The hard part of this site is that it is mostly charge. The target, the small subunit of exodeoxyribonuclease 7 from an alphaproteobacterium, offers a helical face where acidic and basic side chains alternate, with only small greasy patches between them and a flexible loop at one edge. A binder has to pair each charge with a suitable partner, avoid placing like charges together, and still find something nonpolar to pack against.

The target: MTDLGTIEEMSFEQAMAELEKTVNRLESGDTPLDESIRLFEYGSRLKKRCEFTLKAAQEKIEKITLDANGVPEGVEEAPF

The binder is a nanobody, numbered straight along the chain rather than by an antibody scheme. The starting design: EVQLVESGGGLVQAGGSLRLSCVASGIDFGNDRVAWYRQPPGNERDWVATILDKTPVDADSVKGRFTVSRDNAKNTLYLQMNSLEPEDTATYYCWDDEGQIWGQGTLVTVSS

In silico complex, binder last:
């Protein structure tokens, strides 16, 4: 597979590093308006990617917990 | 010791094409964010295009006409400019965000 990565192919760590670079450029104070708009759009997509990969990791942890116990935590804690 | 050197500018007729190059020395471009800006005569410097890690982005004024690319083996940033208009006349500058440095600029003059 080539290095033709998209945001959709980034790991959490890759997306977070790219987001940090994007925020740093936006905070420099001398970024032209046109460029700032594109960076903000790019940063928004990176944030969503970070959230997606974090949620996926949380789901894996939750699945491991279910496999170890055999019973979903939410089912055990019926809120009545 | 870190230096960016632009080349490829010149005089071209409207509708023509030019390819600008920016060679880095003292650092590798690698994954650095690199960009082209331009300064029309008597005006402020405008953004043209940037390579974010793996994604190029460009200004509306050049969308569809200019293509930015990078060749890490040659440590070189390129700007392919097509369908040039007199309004594209400017000194074009290369920028490396990691190094926080500018090149010296290369003049592009588009005649009508």
């Amino acid at each position: 597979m080539t290095d033709l990565g998209t945001i959709e192919e980034m790991s959490f760590e890759q997306a977070m590093a790219e987001l940090e670079k994007t925020v740093n450029r936006l905070e420099s104070g001398d970024t032209p308006l046109d460029e700032s708009i594109r960076l903000f759009e790019y940063g928004s997509r990176l944030k969503k990617r970070c959230e997606f990969t974090l949620k996926a990791a949380q789901e894996k942890i939750e699945k491991i917990t279910l496999d170890a116990n055999g019973v979903p935590e939410g089912v055990e804690e019926a809120p009545f | 010791e870190v230096q960016l050197v632009e080349s490829g500018g010149g005089l071209v007729q409207a509708g023509g094409s030019l390819r600008l190059s920016c060679v880095a020395s003292g650092i590798d471009f690698g994954n650095d964010r690199v960009a082209w800006y331009r300064q029309p005569p008597g005006n402020e410097r405008d953004w043209v295009a940037t390579i974010l890690d793996k994604t190029p982005v460009d200004a509306d004024s050049v969308k569809g006409r200019f293509t930015v690319s990078r060749d890490n083996a040659k440590n070189t940033l390129y700007l392919q400019m097509n369908s040039l208009e007199p309004e594209d006349t400017a000194t074009y500058y290369c920028w490396d965000d990691e190094g926080q440095i500018w090149g010296q600029g290369t003049l592009v003059t588009v005649s009508s």

Nothing here is measured: the structures are computed, and each effect comes from comparing a structure prediction model's interface scores.

In the starting model, the binder's Arg33 (CDR1) does the most polar work. It forms a salt bridge with target Glu18, hydrogen bonds to the Glu18 backbone and to Thr22, and packs against Lys21 and Thr22. From the framework, Tyr37 hydrogen bonds to Arg25 and Glu35, Trp47 covers Pro32, Asp34, Glu35 and Arg38, and Asp60 forms a salt bridge with Arg38. In CDR2, Leu52 sits on Leu39 and Tyr42, Lys54 on Gly5, and Val57 on Arg38, while the backbone of Asp58 hydrogen bonds to Arg38. Asp53 is uncomfortably near Glu18, another acid. This is the first incumbent.

## Candidate 1: Arg33 to Gln, Asp53 to Glu

For this binder, Arg33 to Gln together with Asp53 to Glu is predicted to hinder binding, so the incumbent stays. The old Arg33 holds Glu18 through charge and hydrogen bonds; the old Asp53 only sits near that same acid. The model finds no trustworthy placement for the variant, so its new contacts can't be read. A likely factor is that Gln is neutral and cannot form a salt bridge with Glu18, while Glu at 53 keeps the unhelpful negative charge.

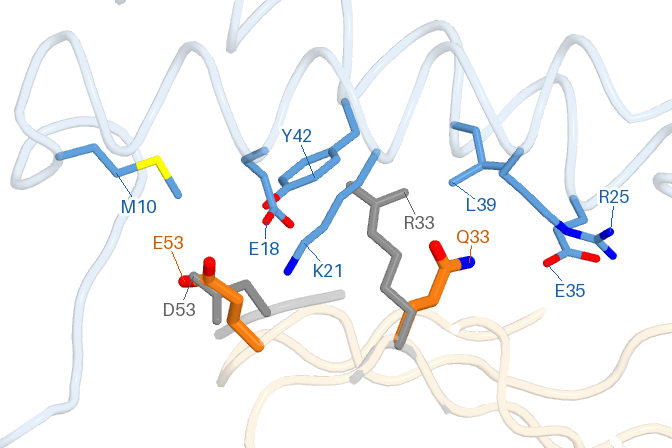
Arg33 to Gln and Asp53 to Glu laid onto the earlier design's pose, with the old side chains in gray, the new ones in orange and target residues including Glu18, Lys21 and Arg25 in blue. Each close-up shows one of several predicted models, with close polar atoms joined by dashes; the text counts only contacts that most of the models share.

## Candidate 2: Asn31 to Phe, Asp97 to Tyr

Carrying Asn31 to Phe and Asp97 to Tyr, the binder forms a predicted interaction with the target that is weaker than that of the incumbent, which is kept. Both positions start at the fringe: Asn31 (CDR1) lightly brushes Lys21, and Asp97 (CDR3) lightly brushes Arg25. The variant's pose is too uncertain to show what the aromatics do. Perhaps nonpolar Phe simply has little to offer a charged lysine, but the pair can't be separated.

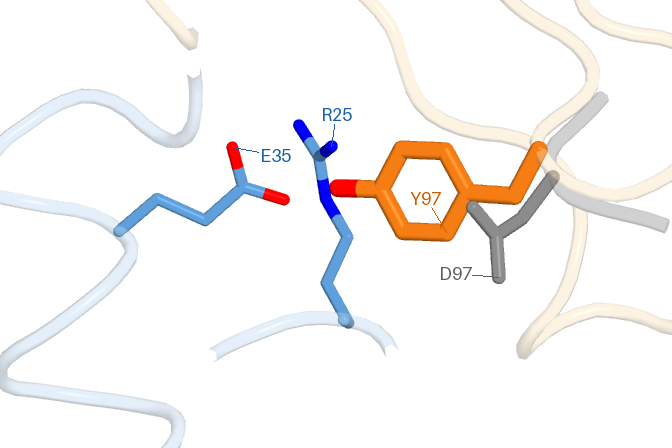
Asp97 to Tyr laid onto the earlier design's pose, near target Arg25 and Glu35.

## Candidate 3: Asn31 to Asp, Val57 to Tyr

What happens to predicted binding with Asn31 to Asp plus Val57 to Tyr is that it goes down, and the incumbent stands. Asn31 has its slight contact with Lys21, and Val57 (CDR2) packs on Arg38. On charge alone, an Asp near Lys21 looks sensible, so the old contacts don't explain this result. The bulk of Tyr at 57 may be the problem, but with no reliable pose for the variant that remains a guess.

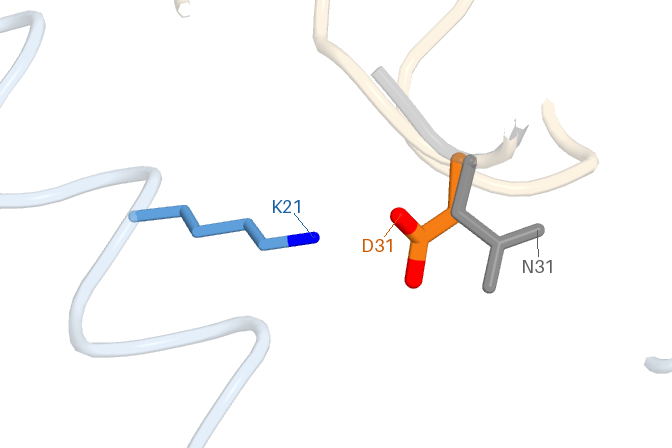
Asn31 to Asp laid onto the earlier design's pose, near target Lys21.

## Candidate 4: Arg33 to Asp, Asp53 to Glu

Arg33 to Asp with Asp53 to Glu was evaluated for its effect on binding to the target, and the computed call is unfavorable. The incumbent is unchanged. Arg33 again gives up its salt bridge and hydrogen bonds, this time to a residue of opposite charge. The model can't place this variant with confidence either. The plausible reading is repulsion: an acid at 33 would face Glu18, with a second acid close by at 53.

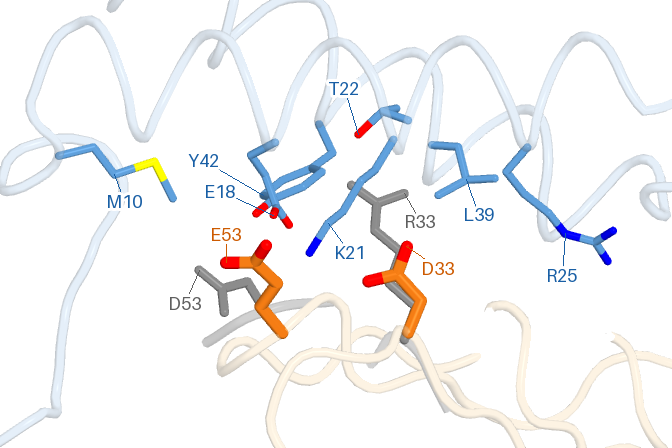
Arg33 to Asp and Asp53 to Glu laid onto the earlier design's pose, with target residues including Glu18, Lys21 and Thr22.

## Candidate 5: Arg33 to Lys, Asp53 to Ala

The variant with Arg33 to Lys and Asp53 to Ala has predicted binding that underperforms the incumbent, which carries on. This one is instructive, because Lys keeps the positive charge that Glu18 wants and Ala removes the nearby like charge. No dependable pose emerges, so the lost contact can't be pinpointed. One inference is that charge alone isn't enough at 33: Arg can form more hydrogen bonds than Lys, and the incumbent's Arg33 uses several.

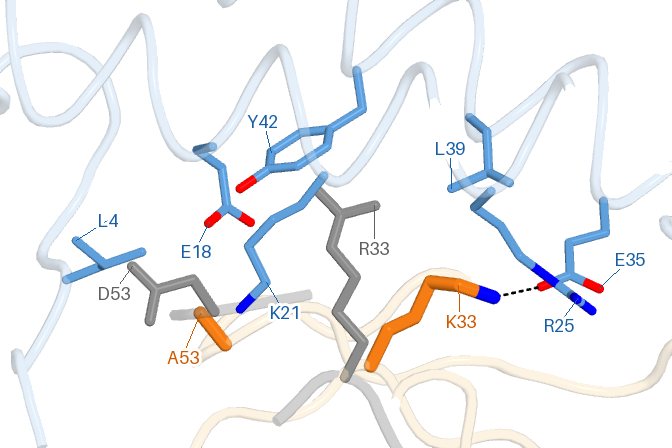
Arg33 to Lys and Asp53 to Ala, with target residues including Leu4, Glu18 and Lys21.

## Candidate 6: Asp97 to Leu

For this binder, Asp97 to Leu is predicted to hinder binding, and the incumbent holds. This is a single mutation, so the effect belongs to position 97. Asp97 makes only a light contact with Arg25, and the model gives no settled view of Leu in its place. Probably a greasy side chain is poorly matched to a charged arginine.

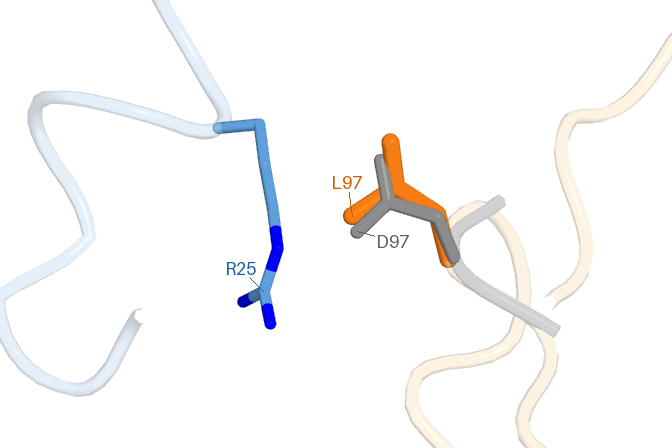
Asp97 to Leu laid onto the earlier design's pose, near target Arg25.

## Candidate 7: Leu52 to Phe

Carrying Leu52 to Phe, the binder forms a predicted interaction with the target that is weaker than that of the incumbent, so Leu52 remains. Leu52 lies in CDR2 against Leu39 and Tyr42, one of the few nonpolar patches here. Phe is nonpolar too, so greasiness isn't the issue; its larger ring may not fit the space. The variant's own contacts are too uncertain to confirm that.

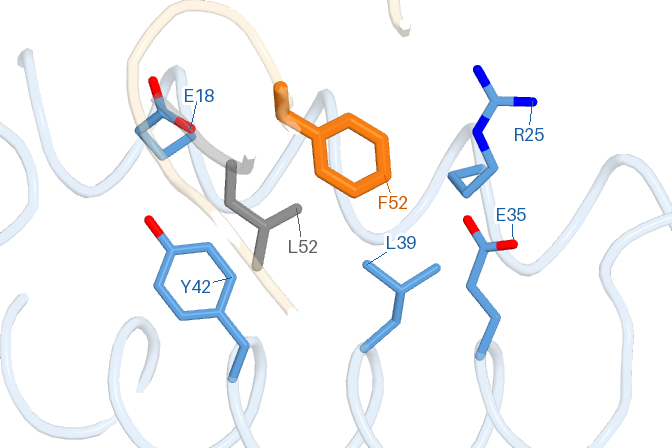
Leu52 to Phe, with target residues including Glu18, Leu39 and Tyr42.

## Candidate 8: Thr50 to Ile

What happens to predicted binding with Thr50 to Ile is that it goes down, and the incumbent is retained. Thr50 (CDR2) grazes Glu35. Ile is similar in size but lacks the hydroxyl, so it can't hydrogen bond to an acid through its side chain. That loss of polarity is a reasonable suspect, though the starting contact is slight and the new pose unreliable.

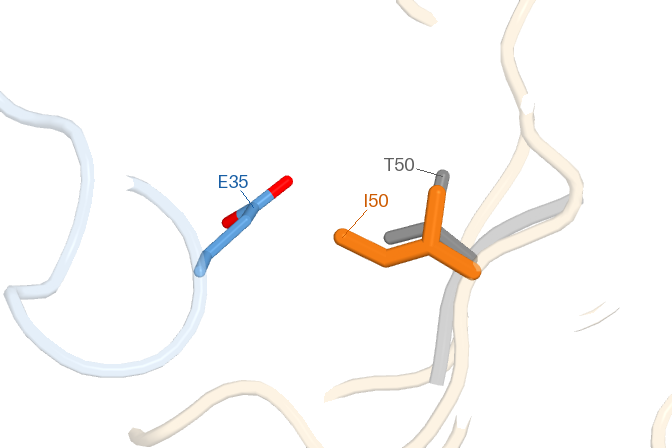
Thr50 to Ile laid onto the earlier design's pose, near target Glu35.

## Candidate 9: Thr55 to Arg, Ala59 to Val

Thr55 to Arg with Ala59 to Val was evaluated for its effect on binding to the target, and the predicted call is unfavorable. The incumbent survives. Thr55 lightly meets Tyr42 and Ala59 lightly meets Asp34, both in CDR2. Such small contacts don't explain the drop, and the model commits to no new arrangement. Both replacements are bulkier, which may matter, but neither can be blamed on its own.

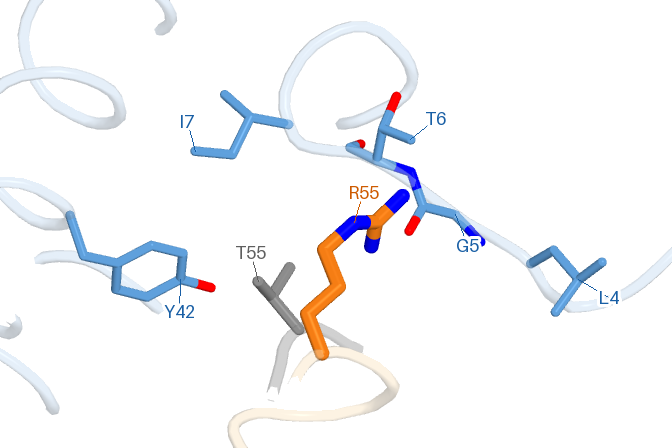
Thr55 to Arg laid onto the earlier design's pose, with target residues including Leu4, Gly5 and Tyr42.

## Candidate 10: Leu52 to Ile, Val57 to Leu

The variant with Leu52 to Ile and Val57 to Leu has predicted binding that outperforms the incumbent, and it takes over that role. Ile52 keeps Tyr42 but drops Leu39. Leu57 moves from Arg38 to Tyr42, and Thr55 now packs there as well. The likely gain is a tighter nonpolar cluster around the target's tyrosine. The two mutations share the credit.

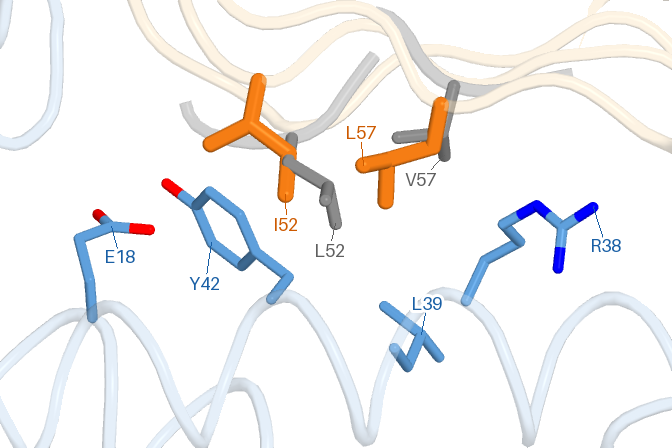
Leu52 to Ile and Val57 to Leu, with target residues Glu18, Arg38, Leu39 and Tyr42.

## Candidate 11: Asp53 to Gly, Asp97 to Ser

For this binder, Asp53 to Gly with Asp97 to Ser is predicted to help binding, so both are carried forward. In the incumbent's model, Asp53 hydrogen bonds to the backbone of Leu4 and Gly5 and packs on Leu4, but sits near the like-charged Asp3. Gly53 only grazes that loop, and Asn31 steps in, packing on Asp3 and hydrogen bonding to the Leu4 backbone. Thr50 gains a hydrogen bond to Glu35, and Ser97 touches Arg25 lightly. There is a cost: Arg33 loses its Glu18 contacts and its packing on Lys21. Relief from the Asp53–Asp3 repulsion may help outweigh it.

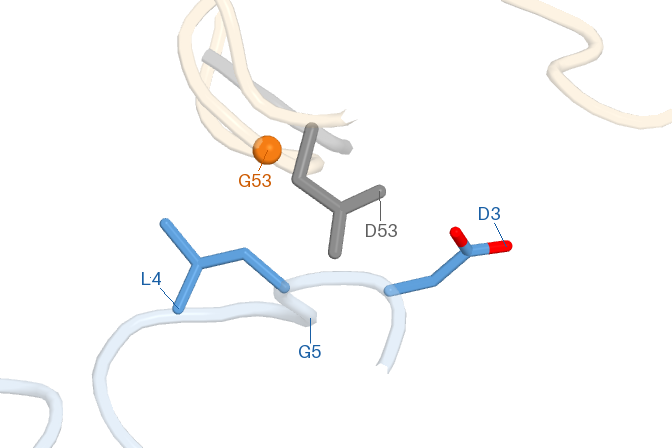
Asp53 to Gly, with target residues Asp3, Leu4 and Gly5.

## Candidate 12: Thr50 to Ile, Ser97 to Gly

Carrying Thr50 to Ile and Ser97 to Gly, the binder forms a predicted interaction with the target that is far weaker than that of the incumbent, which stays. Thr50 now has a real hydrogen bond to Glu35 to lose, and Ile's side chain can't replace it. Ser97 has only its light touch on Arg25, and Gly has no side chain to offer. The variant's pose is not reliable, and the two effects can't be split.

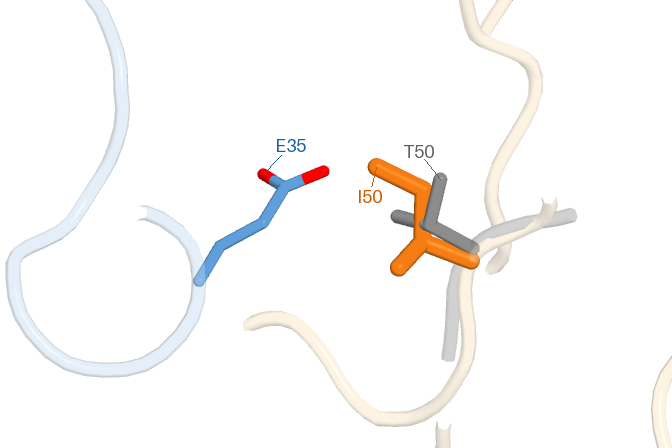
Thr50 to Ile laid onto the earlier design's pose, near target Glu35.

## Candidate 13: Asp58 to Pro, Ser97 to Gln

What happens to predicted binding with Asp58 to Pro plus Ser97 to Gln is that it goes up, giving a new incumbent. Pro58 keeps the backbone hydrogen bond to Arg38. Gln97 lightly touches Lys21 as well as Arg25, perhaps because it is longer than Ser and still polar. Arg33 recovers its salt bridge and backbone hydrogen bond with Glu18 and its packing on Lys21, while Thr50 loses its bond to Glu35 and Leu57 its contact with Leu39. Credit stays with the pair.

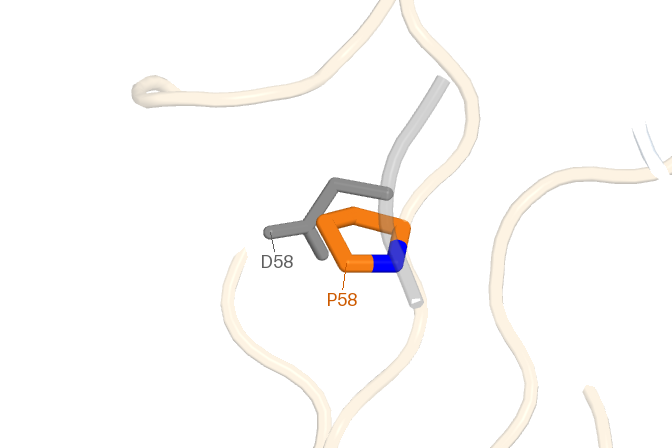
Asp58 to Pro, where no target residue is close enough to be drawn.

## Candidate 14: Pro58 to Gln

Pro58 to Gln was evaluated for its effect on binding to the target, and the computed call is favorable. It becomes the incumbent, and as a single mutation it earns the credit alone. The contacts don't really explain it: Gln58 loses the backbone hydrogen bond and only skims Arg38, while Trp47 gains packing on Pro32.

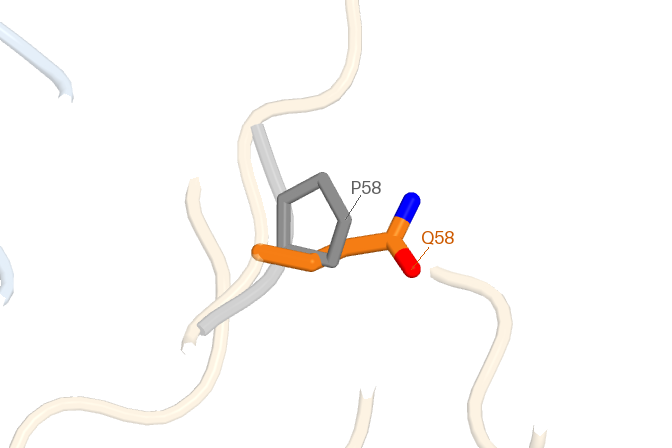
Pro58 to Gln, where no target residue is close enough to be drawn.

## Candidate 15: Gly53 to Leu, Gln58 to Trp

The variant with Gly53 to Leu and Gln58 to Trp has predicted binding that falls far below the incumbent's, so neither is kept. Trp58 restores the backbone hydrogen bond to Arg38, yet that doesn't rescue it. Leu53 leaves its light contact with Leu4 and Gly5 and packs on Glu18, a poor match of greasy and charged. Asn31 also loses its hydrogen bonds to the Thr2 and Leu4 backbones and its packing on Asp3, which probably contributes.

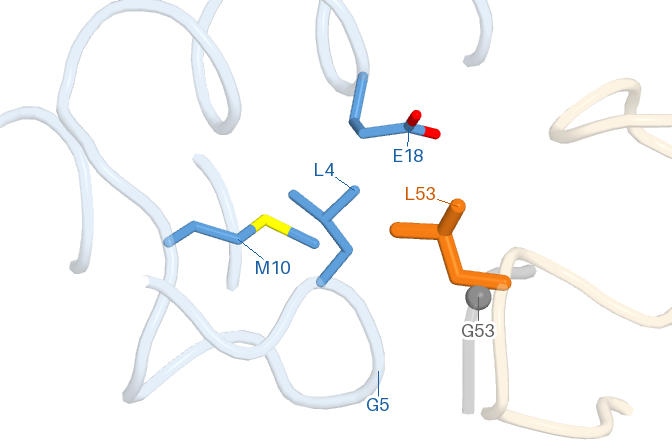
Gly53 to Leu, with target residues Leu4, Gly5, Met10 and Glu18.

## Candidate 16: Arg33 to Thr, Leu57 to Phe

For this binder, Arg33 to Thr with Leu57 to Phe is predicted to hinder binding badly, and the incumbent remains. Arg33 holds Glu18, Lys21 and Thr22, and Leu57 packs on Tyr42. No credible pose replaces these contacts. Thr is short and uncharged, so it can't form the salt bridge; Phe's extra bulk may also hurt, but the pair hides each share.

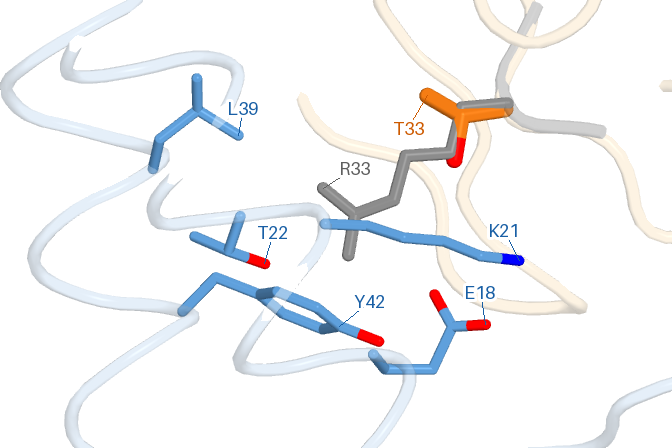
Arg33 to Thr laid onto the earlier design's pose, with target residues including Glu18, Lys21 and Thr22.

## Where this ends up

The best design is candidate 14, which carries Ile52, Gly53, Leu57, Gln58 and Gln97. It is predicted to be far better than the start, with a confidently modelled interface.

The final design: EVQLVESGGGLVQAGGSLRLSCVASGIDFGNDRVAWYRQPPGNERDWVATIIGKTPLQADSVKGRFTVSRDNAKNTLYLQMNSLEPEDTATYYCWDQEGQIWGQGTLVTVSS

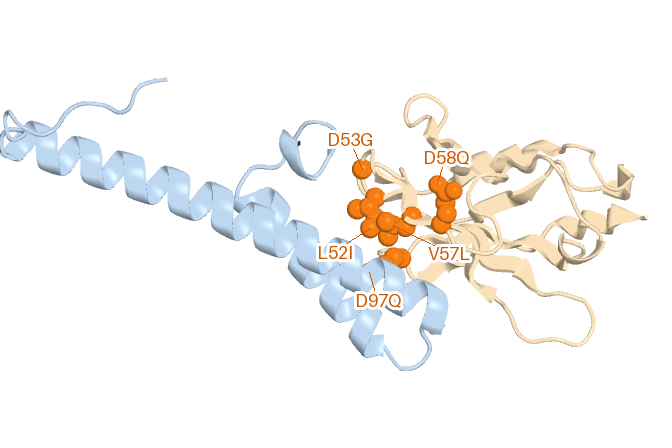
The whole final complex, with the target in pale blue, the binder in pale orange and the side chains that differ from the start as orange spheres.

## What this target wants from a binder

The predictions favor Arg at binder position 33, facing target Glu18, Lys21 and Thr22. Gln, Asp, Lys and Thr all do worse there, though always alongside a second mutation. Around target Tyr42, they favor compact aliphatic side chains: Ile at 52 and Leu at 57. Phe at 52 loses on its own, while Tyr and Phe at 57 lose only in pairs.

Facing the target's N-terminal loop, Gly at 53 appears in a winning pair, and Asn31 then supplies hydrogen bonds to the Thr2 and Leu4 backbones. Acidic or greasy replacements at 53 fare worse in combination, as do Phe and Asp at 31. Keep Thr at 50, near Glu35, since Ile loses even alone. At 97, near Lys21 and Arg25, a polar side chain such as Gln looks best; Leu loses alone. At 58, Gln beats Pro for reasons the contacts don't show.

The final model also leans on Tyr37, Trp47, Lys54, Asp60, Trp95 and Glu98. Asp60 pairs with Arg38 and Glu98 with Lys21. None of these six was varied, so leaving them alone is prudent rather than proven. Above all, the predictions warn against losing the positive charge that answers Glu18, setting acids beside the target's acids, and forcing extra bulk into CDR2.